# Designing a minibinder against a TetR/AcrR family regulator

The target, a TetR/AcrR family transcriptional regulator from Streptosporangiaceae, presents a largely helical surface on which methionines and leucines lie among charged and polar side chains. A binder has to cover the greasy parts while giving the polar groups partners or access to water. The starting design, a 64-residue minibinder, meets this surface with two helices.

Target sequence: MEQLVEVAVRLVLEDMLPDELPMLAAEALARGVDSPALRELAGLFSHEVRESRDLFHQAMEELGSPVPDVEEARPRMMAVVARRALRGEMSLPSAAHGVYWQSCYISTSRPSRTEIMMAFLSLQTAWEDHPEKRAQIEEHIRAAMRRLLEELEGPARTP

Starting binder: MENYFERAKRKIKKLLPYLSKKELKEFKENYAIFYETYAKALGFSEEEKEKIKKEFKKFIKSLP

All structures and binding effects here are computed rather than measured, and they may be mistaken. Residues numbered 100 and above belong to the target, and the rest to the binder.

## 1. E23S and I33L

With E23S and I33L, the binder is predicted to bind more loosely than the starting design. Both sit in helix 2. Serine gives up the salt bridge from E23 to the target's R113, while leucine keeps the packing of I33 on E115 and M118 but misses A119. Either loss could matter, and neither edit is kept.

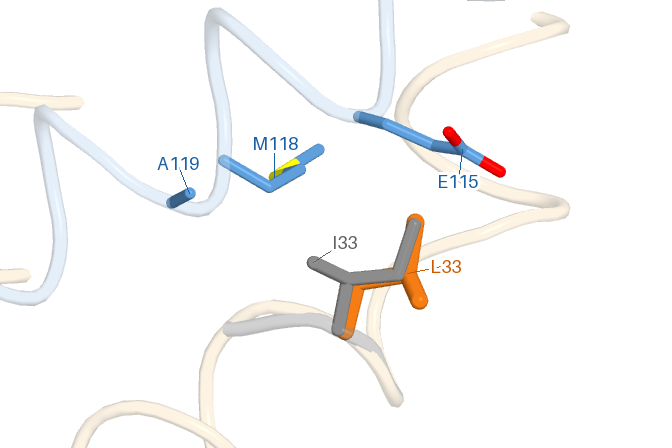
I33L beside target E115, M118 and A119, with the old side chain gray, the new one orange and target residues blue. In every panel, a dashed line is a polar contact in that particular model; the text follows the consensus of the predictions, so the two can differ.

## 2. A8E and L19M

For A8E with L19M, the predicted result is a large loss of binding. No reliable pose emerges. A8, in helix 1, only grazes L121 and T125, as the loop residue L19 does R113. A charge beside L121 may be costly, though the methionine could share the blame.

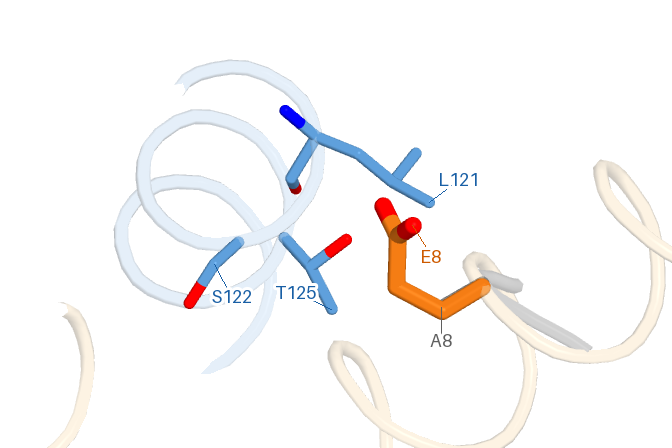
A8E, laid onto the earlier pose, near target L121, S122 and T125.

## 3. E23K, E26R, Y38L and L42Y

Once E23K, E26R, Y38L and L42Y enter helix 2, binding is expected to fall sharply. The complex cannot be placed with confidence. Two acids become bases near R113, which probably repels them, and leucine cannot make the hydrogen bonds of Y38 to D129 and H130. The starting design remains the best so far.

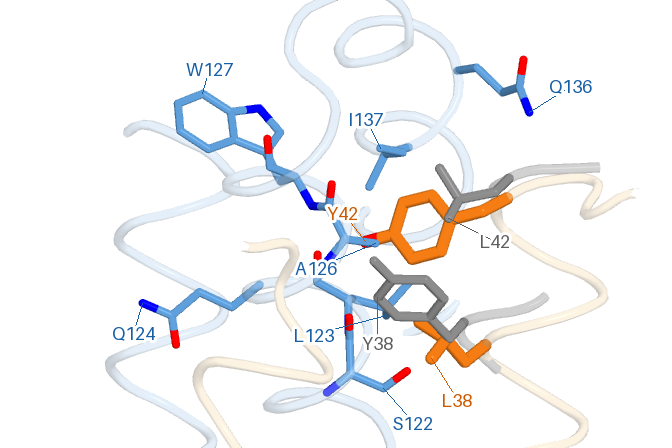
L42Y and Y38L, laid onto the earlier pose, near target S122, A126, Q136 and I137.

## 4. A8L, F27V, K40E and L42A

With A8L, F27V, K40E and L42A, the binder is expected to bind more tightly. Leucine at 8 packs against L121 and T125, which alanine hardly reached. V27 keeps M118 and trades M117 for T114. A42 makes fewer contacts than leucine but retains H130 and a backbone hydrogen bond to K133, while position 40 stays marginal to H140.

Better hydrophobic filling at 8 is a plausible reason, though no edit is isolated. All four carry forward in the best design so far.

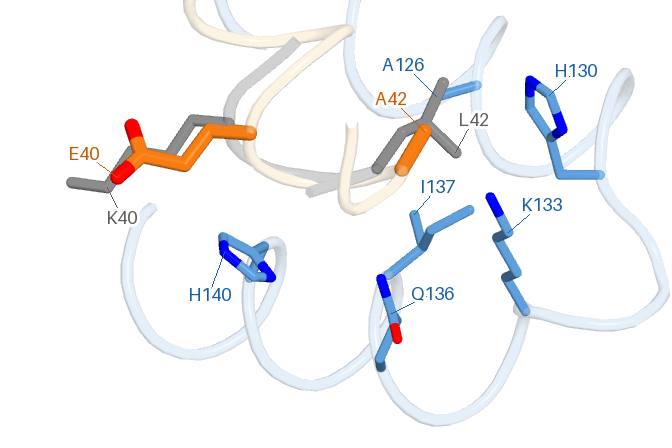
L42A and K40E near target H130, K133, Q136 and H140.

## 5. Y18F and A41R

The predicted effect of Y18F with A41R is to weaken binding greatly. F18 finds new packing on C104 and Y105 and a backbone hydrogen bond to R113. In helix 2, however, R41 touches only H140, whereas alanine also packed on I137 and bonded through its backbone to Q136. Arginine may be too long for that close approach.

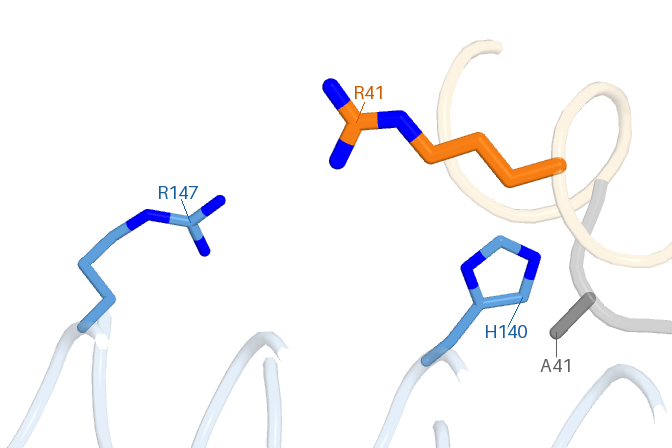
A41R near target H140 and R147, with the old binder laid onto the new pose.

## 6. L8Y, K11I, E26S and A41L

Combining L8Y, K11I, E26S and A41L gives a binder predicted to hold the target far more loosely. The pose shifts, and Y8 leaves L121 and T125. I11 packs there but cannot reproduce the lysine's salt bridge to E128 or hydrogen bond to T125. S26 loses T114, and L41 exchanges Q136 and I137 for L123 and A126. The added bulk may displace both helices.

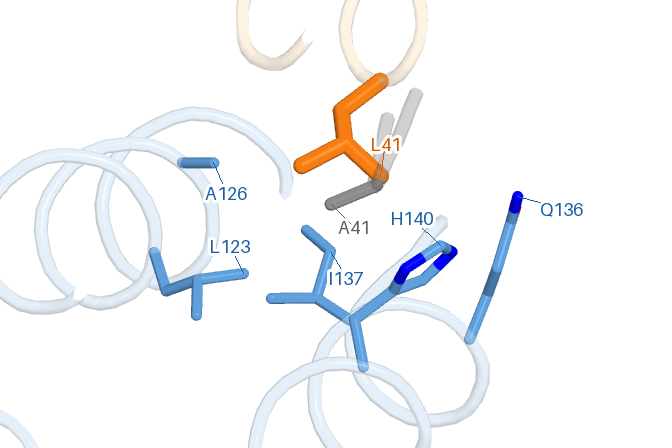
A41L among target L123, A126, Q136, I137 and H140.

## 7. L15A and F34Q

For L15A with F34Q, the modelled outcome is a large loss against the best design so far. Alanine in helix 1 no longer reaches M117. Q34 keeps the phenylalanine's M118 contact and backbone hydrogen bond to S122, but probably covers the methionine less well with its polar amide. R7 also loses its salt bridge to E128.

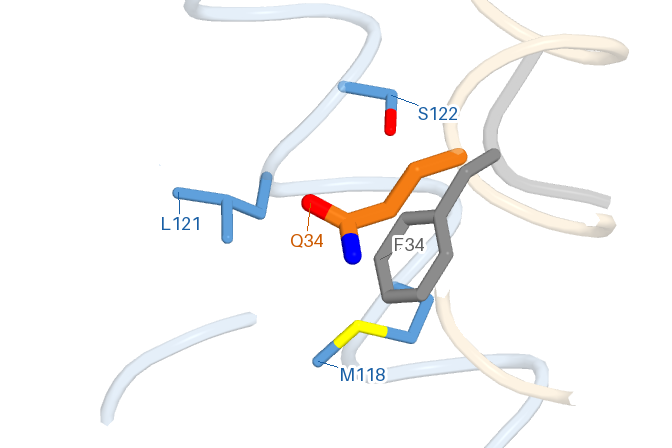
F34Q beside target M118, L121 and S122.

## 8. L15V and A42Y

With L15V and A42Y in place, binding is expected to decrease. Valine still packs on M117 and adds Y100. Y42 packs on H130 and K133, and its backbone hydrogen bond moves from K133 to Q136. Elsewhere I33 loses A119, but the contacts offer no clear explanation for the decline.

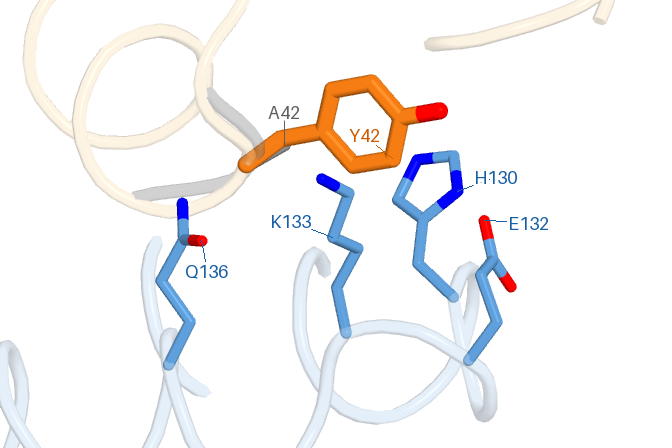
A42Y near target H130, E132, K133 and Q136.

## 9. L19S, E23A, E26Y and A41V

With L19S, E23A, E26Y and A41V, the binder is expected to bind much less tightly. No dependable pose is found. The edits remove the acids that engaged R113 and T114, make the loop more polar and put a branched side chain where alanine sat against I137 and H140. Their effects cannot be separated.

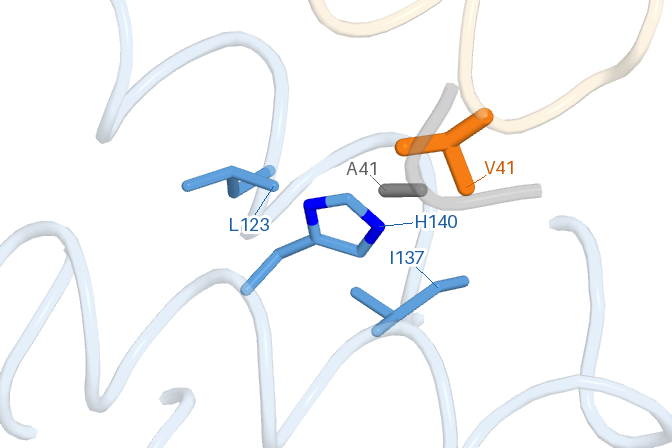
A41V near target L123, I137 and H140.

## 10. L8F, L15Y, Y38V and A42L

L8F, L15Y, Y38V and A42L together are predicted to reduce binding severely. The binder's placement becomes uncertain. Aromatic rings may crowd the leucine sites over L121 and M117, and valine lacks the reach and hydroxyl of Y38. Leucine at 42 was accommodated in the starting design, so it is a less likely sole cause.

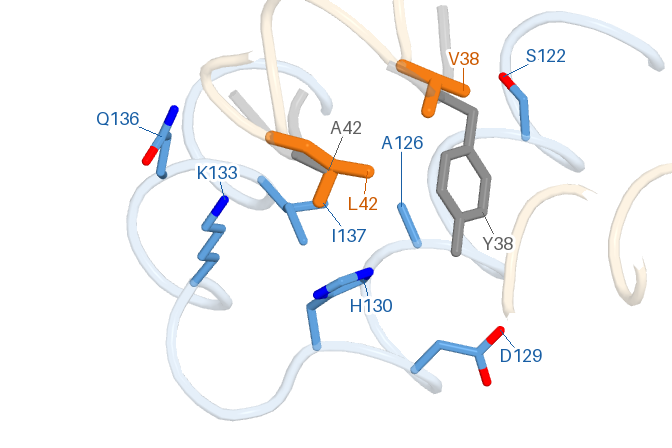
A42L and Y38V near target A126, D129, H130 and K133.

## 11. E23Q, E26T, I33Y and Y38L

Carrying E23Q, E26T, I33Y and Y38L, the binder has much weaker predicted binding. Again there is no trustworthy pose. Glutamine removes the charge facing R113, threonine shortens the reach toward T114, and tyrosine adds bulk over M118 and A119. Every replacement of Y38 so far accompanies a lost pose, which suggests that its bonds to D129 and H130 matter, although other edits always come along.

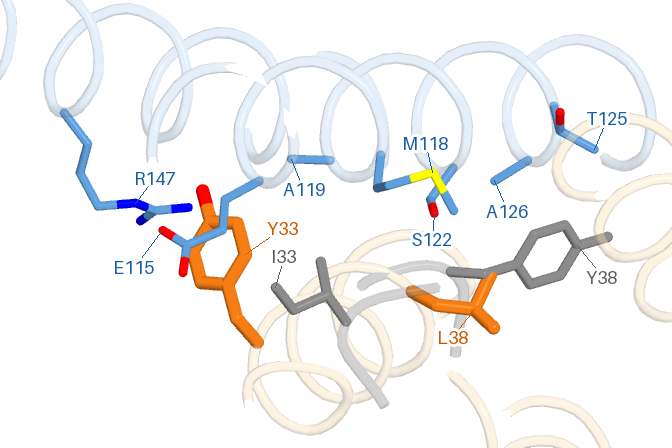
Y38L and I33Y near target M118, A119, T125 and A126.

## 12. Y4H, E26N, N30F and F34H

For Y4H, E26N, N30F and F34H, the computed result is a steep drop in binding. H4 loses the tyrosine's packing on H130, N26 scarcely meets T114, and F30 finds no stable partner. H34 still touches M118 but loses the backbone bond to S122. Neighbouring I33 comes away from M118 and A119, suggesting that helix 2 seats less well.

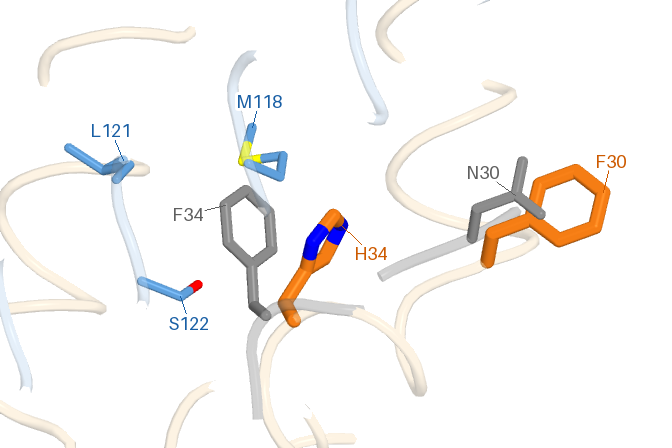
F34H and N30F near target M118, L121 and S122.

## 13. E23M and V27L

Once E23M and V27L are made, binding is expected to stay about level with the best design so far. Methionine replaces the R113 salt bridge with packing on C104 and R113, and L27 keeps M118 but loses T114. L15 gains W101 and L121. New nonpolar contacts may offset the lost charge pair, so that bridge appears replaceable. The edits are not carried forward.

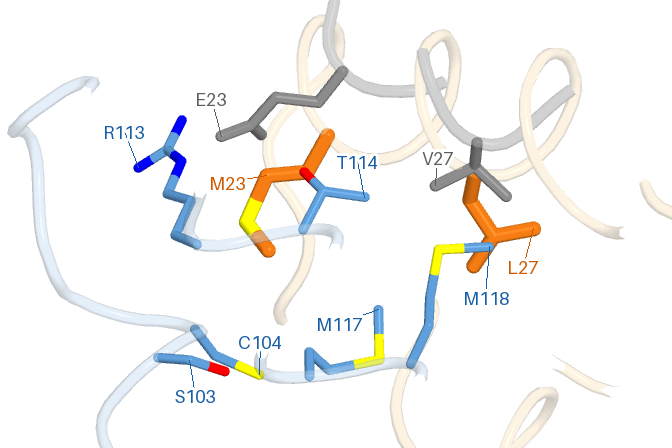
E23M and V27L near target C104, R113, T114 and M118.

## 14. L8M and N30M

With L8M and N30M, the binder is expected to bind far less tightly. M8 makes no lasting contact where leucine packed on L121 and T125, so hydrophobicity alone seems insufficient there. M30 reaches E115, but I33 and T37 both lose A119, and I33 also loses M118. Either helix could be the source of the loss.

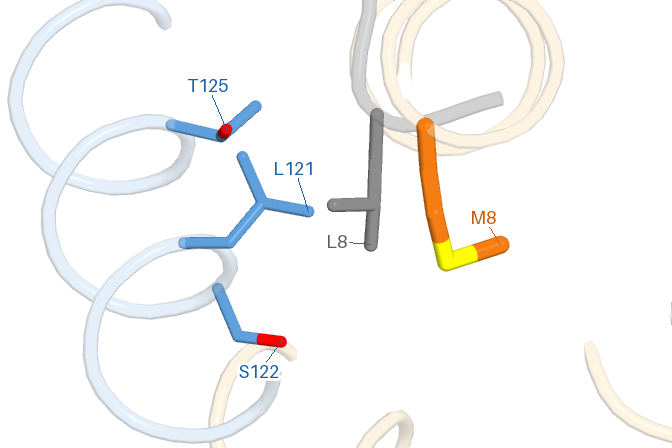
L8M near target L121, S122 and T125.

## 15. L8F and F34Q

Pairing L8F with F34Q is predicted to weaken binding greatly. F8 fails to settle on L121 and T125, while Q34 preserves the M118 and S122 contacts. As in design 7, which shares F34Q, R7 loses T125 and E128, so the glutamine may disturb helix 1 indirectly. A new salt bridge from E26 to R113 does not compensate.

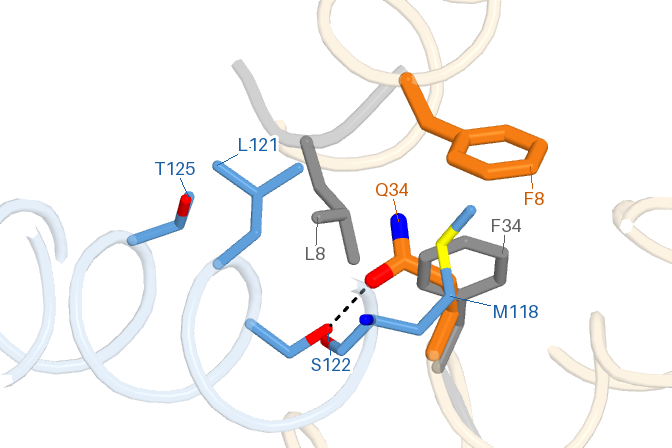
F34Q and L8F near target M118, L121, S122 and T125.

## 16. F34Y and A41H

The F34Y and A41H variant is predicted to bind much more loosely. Y34 keeps M118 and bonds to the backbone of T114, but gives up S122. H41 bonds to H140 yet loses Q136 and I137. With I33 and T37 also leaving A119, the new hydrogen bonds seem to come at the expense of a close fit along helix 2.

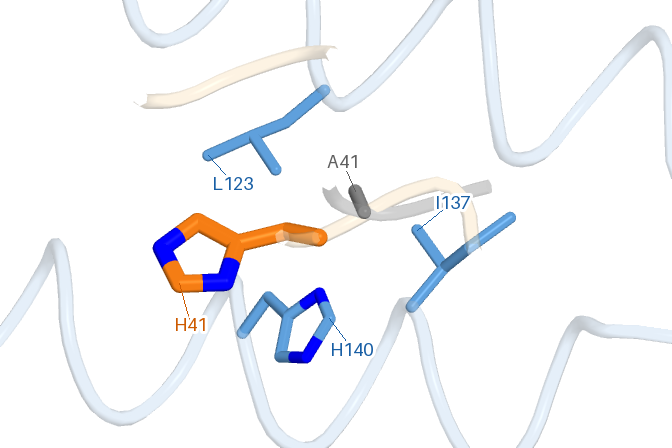
A41H near target L123, I137 and H140.

## 17. Y4D and E23D

For Y4D with E23D, the predicted result is a gain over the best design so far. D4, in helix 1, only brushes D129 and H130, giving up the tyrosine's packing. D23 keeps the R113 salt bridge and the T114 contact, and E26 gains packing on T114. A shorter acid may hold the bridge with less flexibility, but the contacts do not settle which edit helps. Both are kept.

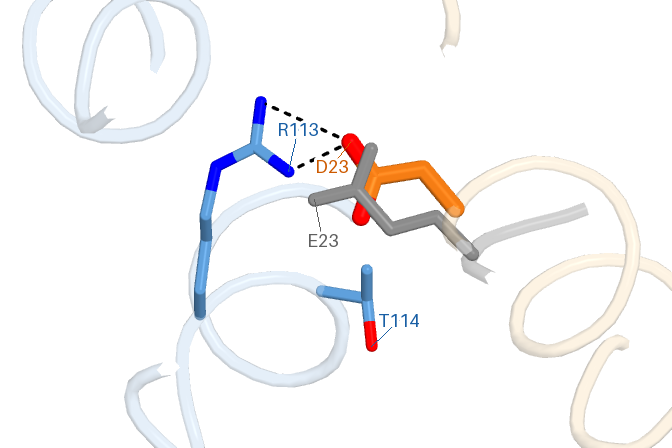
E23D beside target R113 and T114.

## What the predictions favor

Design 17 is the best overall, carrying Y4D, A8L, E23D, V27 in place of F27, K40E and L42A. Its interface is modelled with confidence, and its predicted binding is far stronger than that of the starting design.

Final binder: MENDFERLKRKIKKLLPYLSKKDLKEVKENYAIFYETYAEAAGFSEEEKEKIKKEFKKFIKSLP

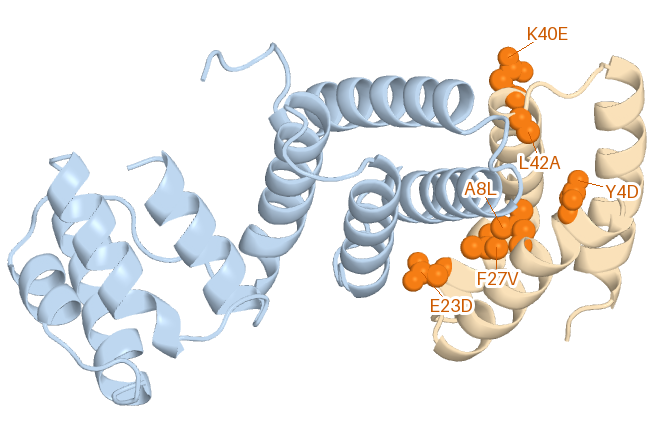
The final complex, with the target pale blue, the binder pale orange and side chains that differ from the start as orange spheres.

Because edits always come in groups, preferences at single positions are inferences. The predictions favor a closely fitted hydrophobic centre: leucine at binder position 8 against target L121 and T125, leucine at 15 against M117, and V27, I33 and F34 around M118. Further along helix 2, they favor T37 against A119, S122 and L123, with alanines at 41 and 42 whose backbones bond to Q136 and K133.

Around that centre, they favor R7 and K11 facing the target's acidic E128, a tyrosine at 38 bonding to D129 and H130, and glutamate at 26 on T114. Position 23 suits an acid paired with R113, though methionine is tolerated alongside V27L.

The changes to avoid are those that recur in designs predicted to bind much more weakly: aromatic, charged or long flexible side chains at 8, polar substitutes for F34, aliphatic substitutes for Y38, and anything larger than alanine at 41.